Editing an antibody Fv against a DUF523 domain protein

The target was a bacterial DUF523 domain-containing protein: MIFISACLVGQNVRYDGGNKLNNNLKKLVDQGIAKPICPEILGGLSTPRNPAEIVGGDGFDVLENKAKIIDNQGNDVTQEYVNGAMKALDTCQKMNCKTLILKSDSPTCSSENIYTGEFNGNKKQGVGIFSALLIKNGIQVYNEKNYNI

The starting Fv, with its heavy chain (HC) and light chain (LC) each numbered sequentially: VH: EVQLQESGPSLVKPSQTLSLTCSVTGDSFTYDLRSWIRKFPGNKLEYMGYIDSSGNTDYHPSLKSRISITRDTSKNQYYLQLNSVTTEDTATYYCASGTPIVWGAGTTVTVSS VL: DIVLTQSPATLSVTPGDSVSLSCRASQSVGRRVHWYQQKSHESPRLLIKYNNRLASGIPSRFSGSGSGTDFTLSINSVETEDFGMYFCQQAFSQIPTFGGGTKLEIK

Computed backbone of the complex, before any changes:
């Protein structure tokens, strides 16, 4: 069983209420090969919601209490994002999932680059909170640009 | 800060089962993998396998037919069983937690008649 | 299995020298490489996590670099406590693998 970021398969769960549909990935869900997952919705975050970035590091630093997830109005949403990522990990482990395809450029799902926490469009190397949890648990993480089924 | 301590026999005869226990204390992260790693004479390291927080296991392909990793969450312990050992299984065995790996103290097991 | 090849197998140096230890992977592992030090009669300890992140309590003379298939552990101005074995580990696959090690010894 493979999980894929829900917005990549057409669910309107992004912070702005939209999606980033990828038709090839949607076919995997339609065929029953993959299931959608959205850690932010599992954490109880609404759609729409204020966009958020990791401040002070990346997802690994958040897990170590060295960084925070801050929305664009200055609210600390770290606990909600961490809780959602942990629920998503639990779901993946109960299904014995070994591989995920997750949306790039997300404070939750990024596996290569994240926004800097300055809310200015700039990016840095690093992972989102869910990708950090998955990597710590030996699960392979791809994104929509590099996946290999 | 997690601490891991191995216990079990230091000598096992060929064809027998090697059984080791890892006692875990100071665990600060619920979702860490629990694993066994061994170091052969000559400094070769082999990651033998793990058990995750949901009880799923995965094993090194060369060991799948004879290894079992199990746990007792009420005792905060997990276990290695390695069946049908030979002298080539002589190694220092480490229990280990997470990735990056936090290593136990290690226990040397000799397989000899 | 992803094979990690460490070179050199042995590196003989004088305290104060700067050294680089190589780890090459048989396929890309991104940045998911960890480095461990093991001194005689001790368990391995983490030096560098995720290619270039210094572990807690590790002196800044240690650094990591690389990506993909080629990774380097650098020690700037080796101290006498640095002699021992160094192992790289890939954390890309579900079952990690280790390099064969580099022994850092006094010249």
């Amino acid at each position: 069983m493979i999980f894929i970021s829900a917005c990549l398969v057409g669910q309107n769960v992004r912070y702005d209420g939209g999606n980033k549909l990828n038709n090839n990935l949607k076919k995997l869900v339609d065929q029953g090969i993959a299931k959608p997952i959205c850690p932010e919705i599992l954490g109880g975050l609404s759609t729409p919601r204020n966009p958020a970035e990791i401040v002070g590091g990346d997802g690994f630093d958040v897990l170590e209490n060295k960084a925070k997830i801050i929305d664009n109005q200055g609210n600390d949403v770290t606990q909600e994002y961490v809780n959602g990522a942990m629920k998503a990990l639990d779901t993946c482990q109960k299904m014995n999932c070994k591989t995920l395809i997750l949306k790039s450029d997300s404070p939750t799902c990024s596996s290569e680059n994240i926004y800097t926490g300055e809310f200015n469009g700039n990016k840095k190397q690093g992972v989102g909170i869910f990708s950090a949890l998955l990597i710590k648990n030996g699960i392979q993480v791809y994104n929509e640009k590099n996946y290999n089924i | 800060e997690v601490q891991l301590q191995e216990s079990g026999p230091s000598l096992v005869k060929p064809s027998q089962t090697l059984s080791l226990t890892c006692s875990v204390t100071g665990d600060s992260f619920t979702y860490d993998l629990r694993s066994w790693i061994r170091k052969f004479p000559g400094n070769k390291l082999e990651y033998m396998g793990y058990i995750d927080s949901s009880g799923n296991t995965d094993y090194h392909p060369s060991l799948k037919s004879r290894i079992s990793i199990t746990r007792d969450t009420s005792k905060n312990q997990y276990y290695l069983q390695l069946n049908s050992v030979t002298t080539e299984d002589t190694a220092t065995y480490y229990c280990a937690s997470g990735t990056p790996i936090v290593w136990g103290a290690g226990t040397t097991v000799t397989v000899s008649s | 299995d992803i094979v990690l090849t460490q070179s050199p197998a042995t590196l003989s140096v004088t305290p104060g020298d700067s050294v680089s230890l190589s780890c090459r992977a048989s396929q890309s592992v991104g940045r998911r490489v960890h480095w461990y030090q093991q001194k005689s009669h001790e368990s391995p300890r983490l030096l560098i996590k995720y290619n270039n992140r210094l572990a807690s309590g590790i002196p800044s003379r240690f650094s990591g670099s690389g990506s993909g298939t080629d990774f380097t552990l650098s020690i700037n101005s080796v101290e006498t406590e640095d002699f021992g074995m160094y192992f790289c580990q890939q954390a890309f696959s579900q079952i990690p693998t280790f390099g064969g090690g580099t022994k850092l010894e006094i010249k």

Every structure and binding effect described here was computed, and none was measured.

The first variant made HC D32E and HC N56Q in the starting Fv, which served as the parent. HC Asp32, in CDR-H1, grazed target Lys136, while HC Asn56, in CDR-H2, hydrogen-bonded to the backbone of target Gln93 and rested against Asn96. It ranked far lower and could not be reliably placed on the target. Each edit added just one methylene, which may have pushed a polar group out of position.

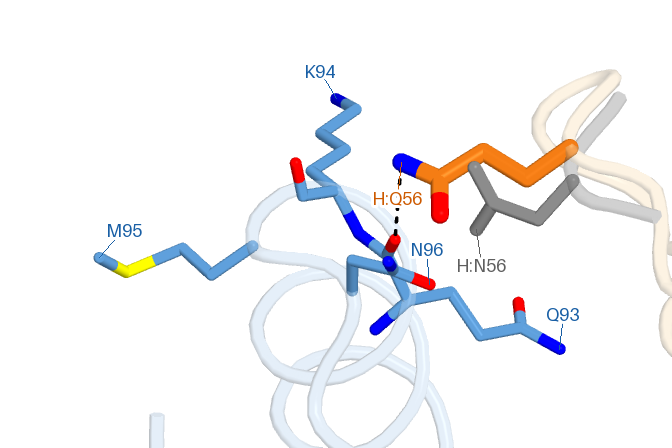
HC N56Q beside target Gln93 and Asn96, with the old side chain gray, the new one orange and target residues blue. These views use one predicted model apiece and draw its polar contacts as dashes; the text counts only contacts that most of the models share.

Next came HC N56R, HC T99V and LC R31K. Besides HC Asn56, these replaced HC Thr99 in CDR-H3, which lay against target Lys136 and bonded to it through its backbone, and LC Arg31 in CDR-L1, which hydrogen-bonded to target Gln125. The ranking fell far below the parent's, with no dependable binding mode. A long arginine may have been a poor substitute for the short amide, but any of the three could have been responsible.

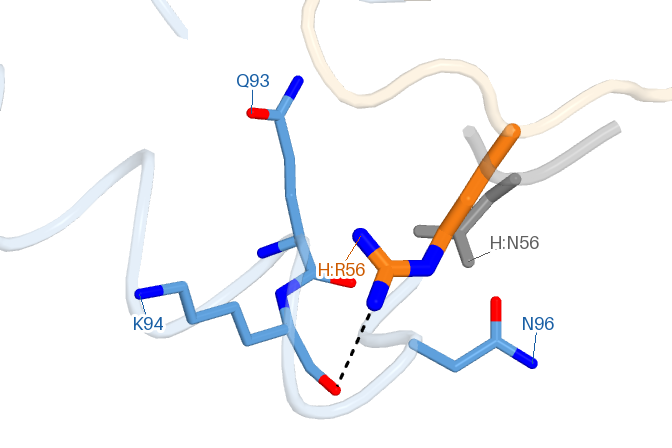
HC N56R near target Gln93, Lys94 and Asn96.

HC G98D was paired with LC Q94H. HC Gly98, in CDR-H3, had no lasting contact; LC Gln94, in CDR-L3, lay against target Lys98 and bonded to its backbone. This variant ranked far higher and became the parent. HC Asp98 made a salt bridge and a backbone hydrogen bond to target Lys136, as HC Thr99 lost its own bond there. LC His94 stayed against target Lys98 but bonded to the Gly138 backbone. Both the charge pairing and the histidine plausibly helped.

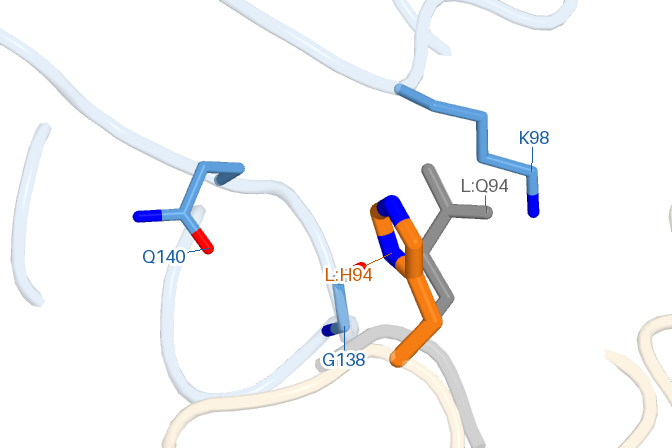
LC Q94H among target Lys98, Gly138 and Gln140.

The following variant combined HC D32H, HC L33S and LC R53Y. HC Asp32 brushed target Asn137 and HC Leu33 sat against it. LC Arg53, in CDR-L2, formed salt bridges with target Asp58 and Asp61 and leaned on Phe60. The combination ranked far lower, its placement uncertain. Removing a positive charge from an acidic patch was a likely cost, as was shrinking the leucine.

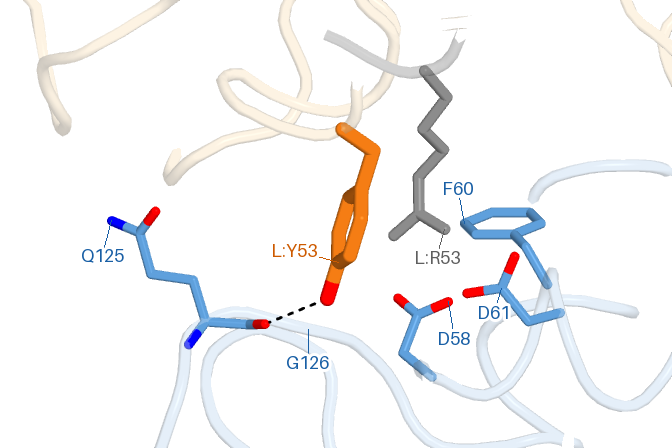
LC R53Y beside target Asp58, Phe60 and Asp61.

HC N56T and HC T99Q replaced the asparagine bonded to target Gln93 and the threonine resting on target Lys136. The pair ranked far lower and gave no trustworthy complex. Three different substitutes for HC Asn56 had now accompanied a loss of the binding mode, suggesting that its amide's exact reach mattered, although it was never edited alone.

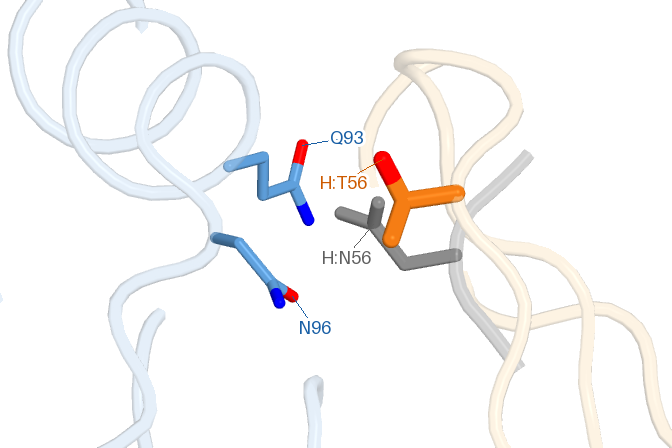
HC N56T next to target Gln93 and Asn96.

Another variant carried HC Y31W, HC L33M and LC F92E. HC Tyr31 covered target Met86, Leu89 and Asp90 and made a backbone hydrogen bond to Asn137, which HC Leu33 also touched. LC Phe92, in CDR-L3, lay against target Gln140. This one ranked far lower, again without a settled position. The tryptophan may have been too bulky, or the glutamate a poor replacement for a contacting ring.

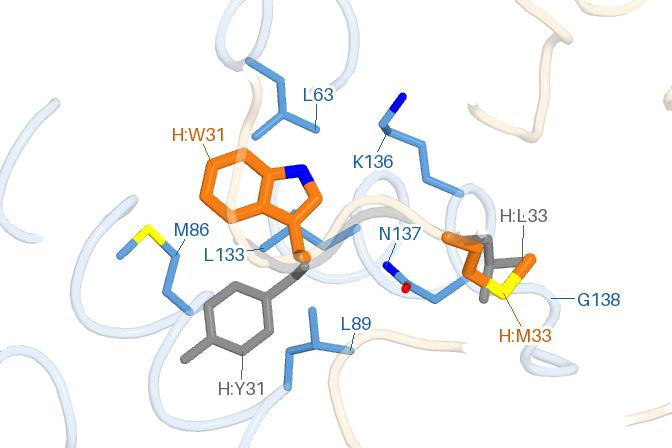
HC Y31W and HC L33M near target Met86, Leu89 and Asn137.

Three tryptophans went in as HC T57W, LC Y50W and LC H94W. HC Thr57 skimmed target Lys98, LC Tyr50 rested on target Phe60, and LC His94 contacted target Lys98 and Gly138. The result ranked far lower, and its docking was unreliable. Crowding was a plausible cause, though it could not be traced to one site.

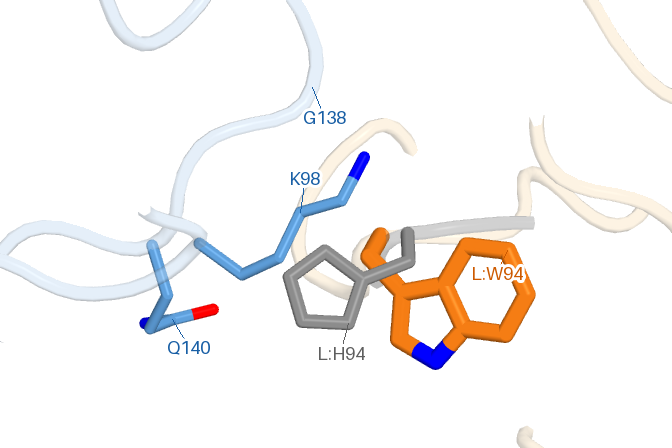
LC H94W, overlaid on the parent's pose, with target Lys98, Gly138 and Gln140.

LC R31N was tried with the reversion LC H94Q. The arginine lay along target Gln125, and the histidine held its bond to target Gly138. The variant ranked lower. LC Asn31 made no lasting contact, presumably being too short, and LC Gln94 still touched target Lys98 but lacked the hydrogen bond. This fitted a role for histidine in the earlier gain without proving it.

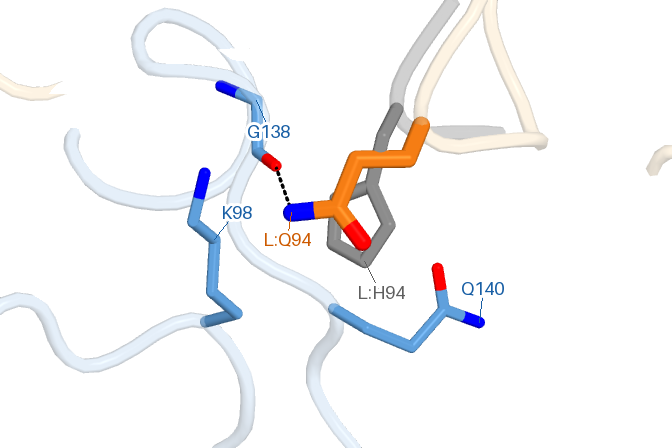
LC H94Q beside target Lys98, Gly138 and Gln140.

LC G30Q and LC A91I enlarged two small residues, in CDR-L1 and CDR-L3, that had no steady contact with the target. Together they ranked higher and were carried forward. LC Gln30 lightly touched target Val141 and Asn146, and LC Ile91 just reached target Ile135. Nearby, LC Arg32 bonded to the target Ser111 backbone, LC Phe92 met target Tyr142, and LC His94 switched its bond to target Gln140. HC Asp98 lost both its salt bridge and its hydrogen bond to target Lys136, so a closer LC fit may have outweighed that loss.

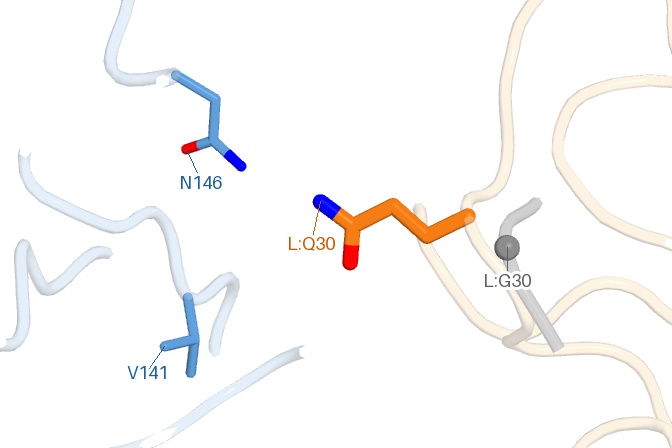
LC G30Q near target Val141 and Asn146.

HC S53Y, LC R32Y and LC R53K followed. HC Ser53 hydrogen-bonded to target Gln93, LC Arg32 contacted target Ser111 and Ile135, and LC Arg53 paired with target Asp58 and Asp61. The ranking was essentially unchanged, and the parent stayed. LC Tyr32 and LC Lys53 reproduced their predecessors' contacts, while HC Tyr53 only grazed target Gln93 and HC Asp98 regained its salt bridge. The acidic patch seemed content with either positive side chain.

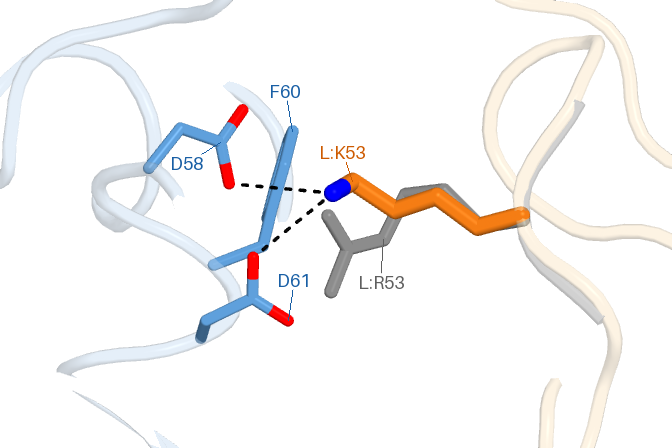
LC R53K with target Asp58, Phe60 and Asp61.

In CDR-H1, HC F29K replaced a ring lying on target Met86 and Leu133, and HC R34K replaced an arginine with no regular contact. This variant ranked level with the parent and was not kept. Neither lysine engaged the target. HC Tyr31 moved from target Leu89 to Leu133, and LC Tyr50 gained a hydrogen bond to target Lys136, perhaps compensating for the missing ring.

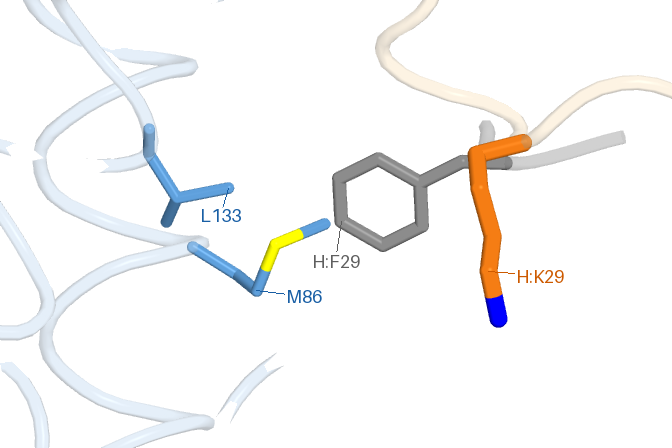
HC F29K near target Met86 and Leu133.

HC S54P, HC D98G and LC F92I altered a serine hydrogen-bonded to target Gln93, an aspartate touching target Lys136 and a phenylalanine against target Tyr142. The trio ranked lower. HC Pro54 touched target Gln93 but could not donate a hydrogen bond, HC Gly98 lost contact, and LC Ile92 only brushed target Gln140. HC Ser53 and LC Arg32 also lost their bonds, so the cost was probably spread over several sites.

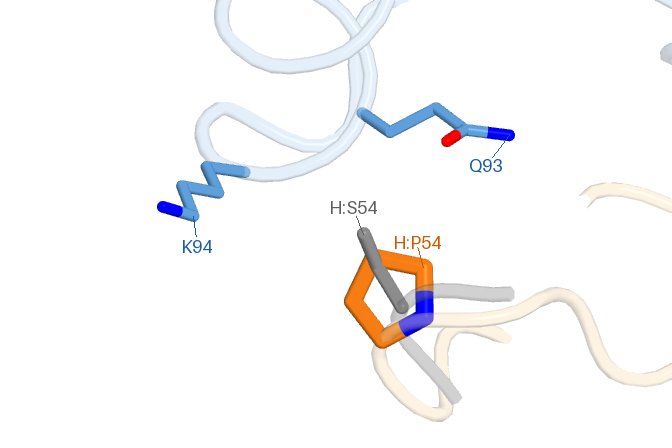
HC S54P beside target Gln93 and Lys94.

Then HC L33M, LC R32Y and LC F92L changed the residues facing target Asn137, Ser111 with Ile135, and Tyr142, respectively. They ranked far lower. HC Met33 reached target Gly138 as well as Asn137, and LC Tyr32 kept the arginine's contacts. LC Leu92, however, left target Tyr142 for a faint touch on Gln140, and LC Arg53 came off target Phe60. Since LC R32Y had been tolerated earlier, the lost ring or the methionine seemed the likelier cause.

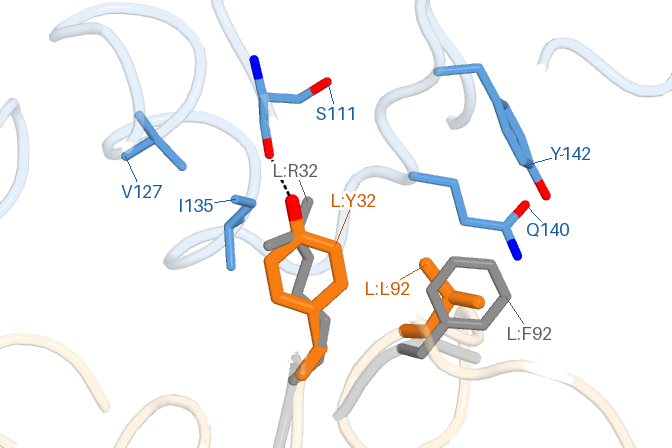
LC R32Y and LC F92L with target Ser111, Ile135, Gln140 and Tyr142.

HC F29K returned alongside HC D32Y and LC I95L. HC Phe29 lay on target Met86 and Leu133, HC Asp32 grazed target Asn137, and LC Ile95, in CDR-L3, had no persistent contact. This variant ranked higher and became the parent. HC Tyr32 settled against target Lys136, while HC Lys29 and LC Leu95 stayed clear of the target. HC Asp98 left that lysine, and HC Tyr31 and LC His94 lost their hydrogen bonds. A broad ring against the lysine's aliphatic stem may explain the gain, though the edit was not isolated. Glutamate and histidine at this position had appeared only in far lower-ranked combinations.

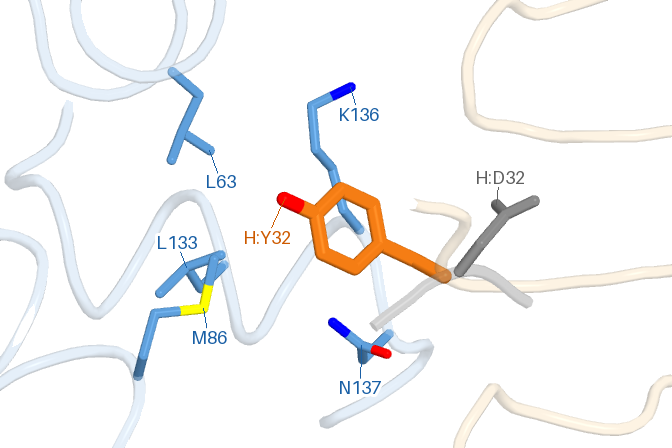
HC D32Y among target Leu133, Lys136 and Asn137.

HC D52N came with LC Q30G. HC Asp52, in CDR-H2, lightly touched target Gln93, and LC Gln30 by now hydrogen-bonded to the target Val141 backbone. The pair ranked far lower. HC Asn52 kept the faint contact, but LC Gly30 made none, and new bonds from HC Thr57 to target Lys98 and LC Arg32 to target Val141 did not make up the difference. Losing the glutamine was the more visible explanation, although neutralizing the aspartate could also have mattered.

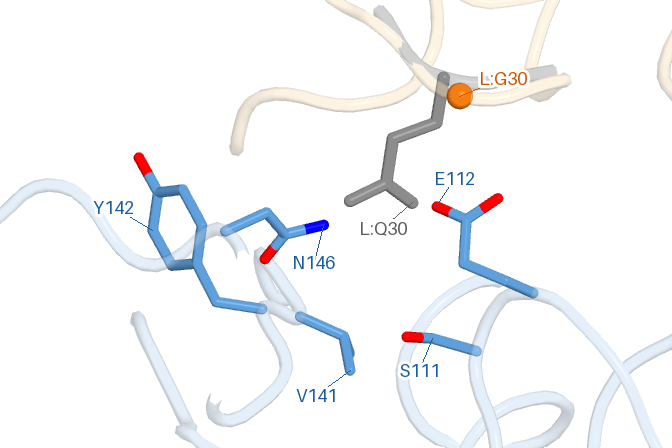
LC Q30G near target Val141, Tyr142 and Asn146.

LC R31H and LC Y50P replaced the side chains resting on target Gln125 and Phe60. The ranking dropped far below the parent's. LC His31 hydrogen-bonded to target Gln125 and LC Pro50 still touched Phe60, but LC Gln30 lost its bond to target Val141, and framework LC Lys49 came close to the like-charged target Lys66. Proline may have distorted CDR-L2, besides removing an aromatic partner.

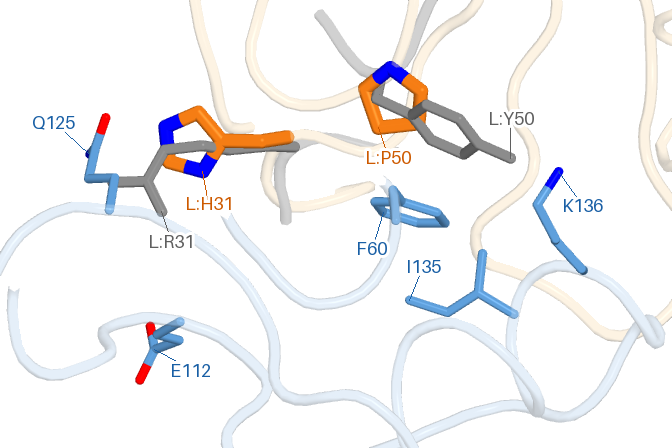
LC R31H and LC Y50P with target Phe60 and Gln125.

The best design carried HC F29K, D32Y and G98D with LC G30Q, A91I, Q94H and I95L. It ranked far higher than the start, with a confidently predicted interface.

Its sequences were: VH: EVQLQESGPSLVKPSQTLSLTCSVTGDSKTYYLRSWIRKFPGNKLEYMGYIDSSGNTDYHPSLKSRISITRDTSKNQYYLQLNSVTTEDTATYYCASDTPIVWGAGTTVTVSS VL: DIVLTQSPATLSVTPGDSVSLSCRASQSVQRRVHWYQQKSHESPRLLIKYNNRLASGIPSRFSGSGSGTDFTLSINSVETEDFGMYFCQQIFSHLPTFGGGTKLEIK

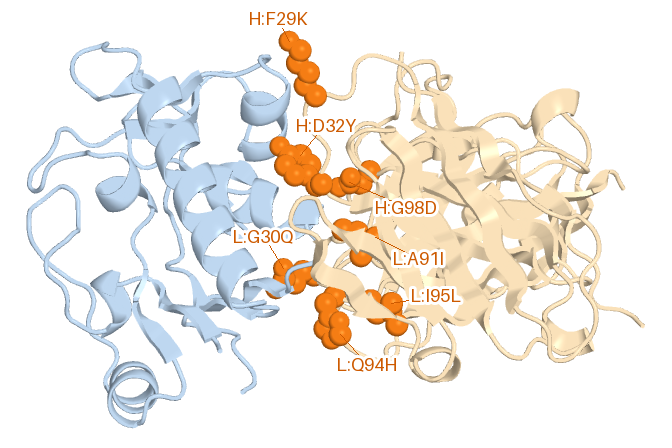
The whole final complex, with the target pale blue, the Fv pale orange and side chains differing from the start as orange spheres.

For this target, the predictions favored positive charge against the acidic patch: arginine or lysine at LC 53 for target Asp58 and Asp61, and LC Lys49 for target Glu64. They favored aromatic rings at LC 50 against target Phe60, LC 92 against target Gln140 and Tyr142, and HC 32 against target Lys136, with HC Leu33 beside target Asn137. The preferred polar partners were HC Ser54 and HC Asn56 for target Gln93, HC Tyr50 and LC His94 for target Lys98, and LC Gln30 for the target Val141 backbone. LC Arg31 and LC Asn52 held target Gln125, and arginine or tyrosine at LC 32 spanned target Ser111 and Ile135.

The changes the predictions disfavored were replacing HC Asn56, removing the ring at LC 92 or the charge at LC 53, and putting tryptophan or proline into existing contacts. Because edits always came in groups, each preference remained an inference.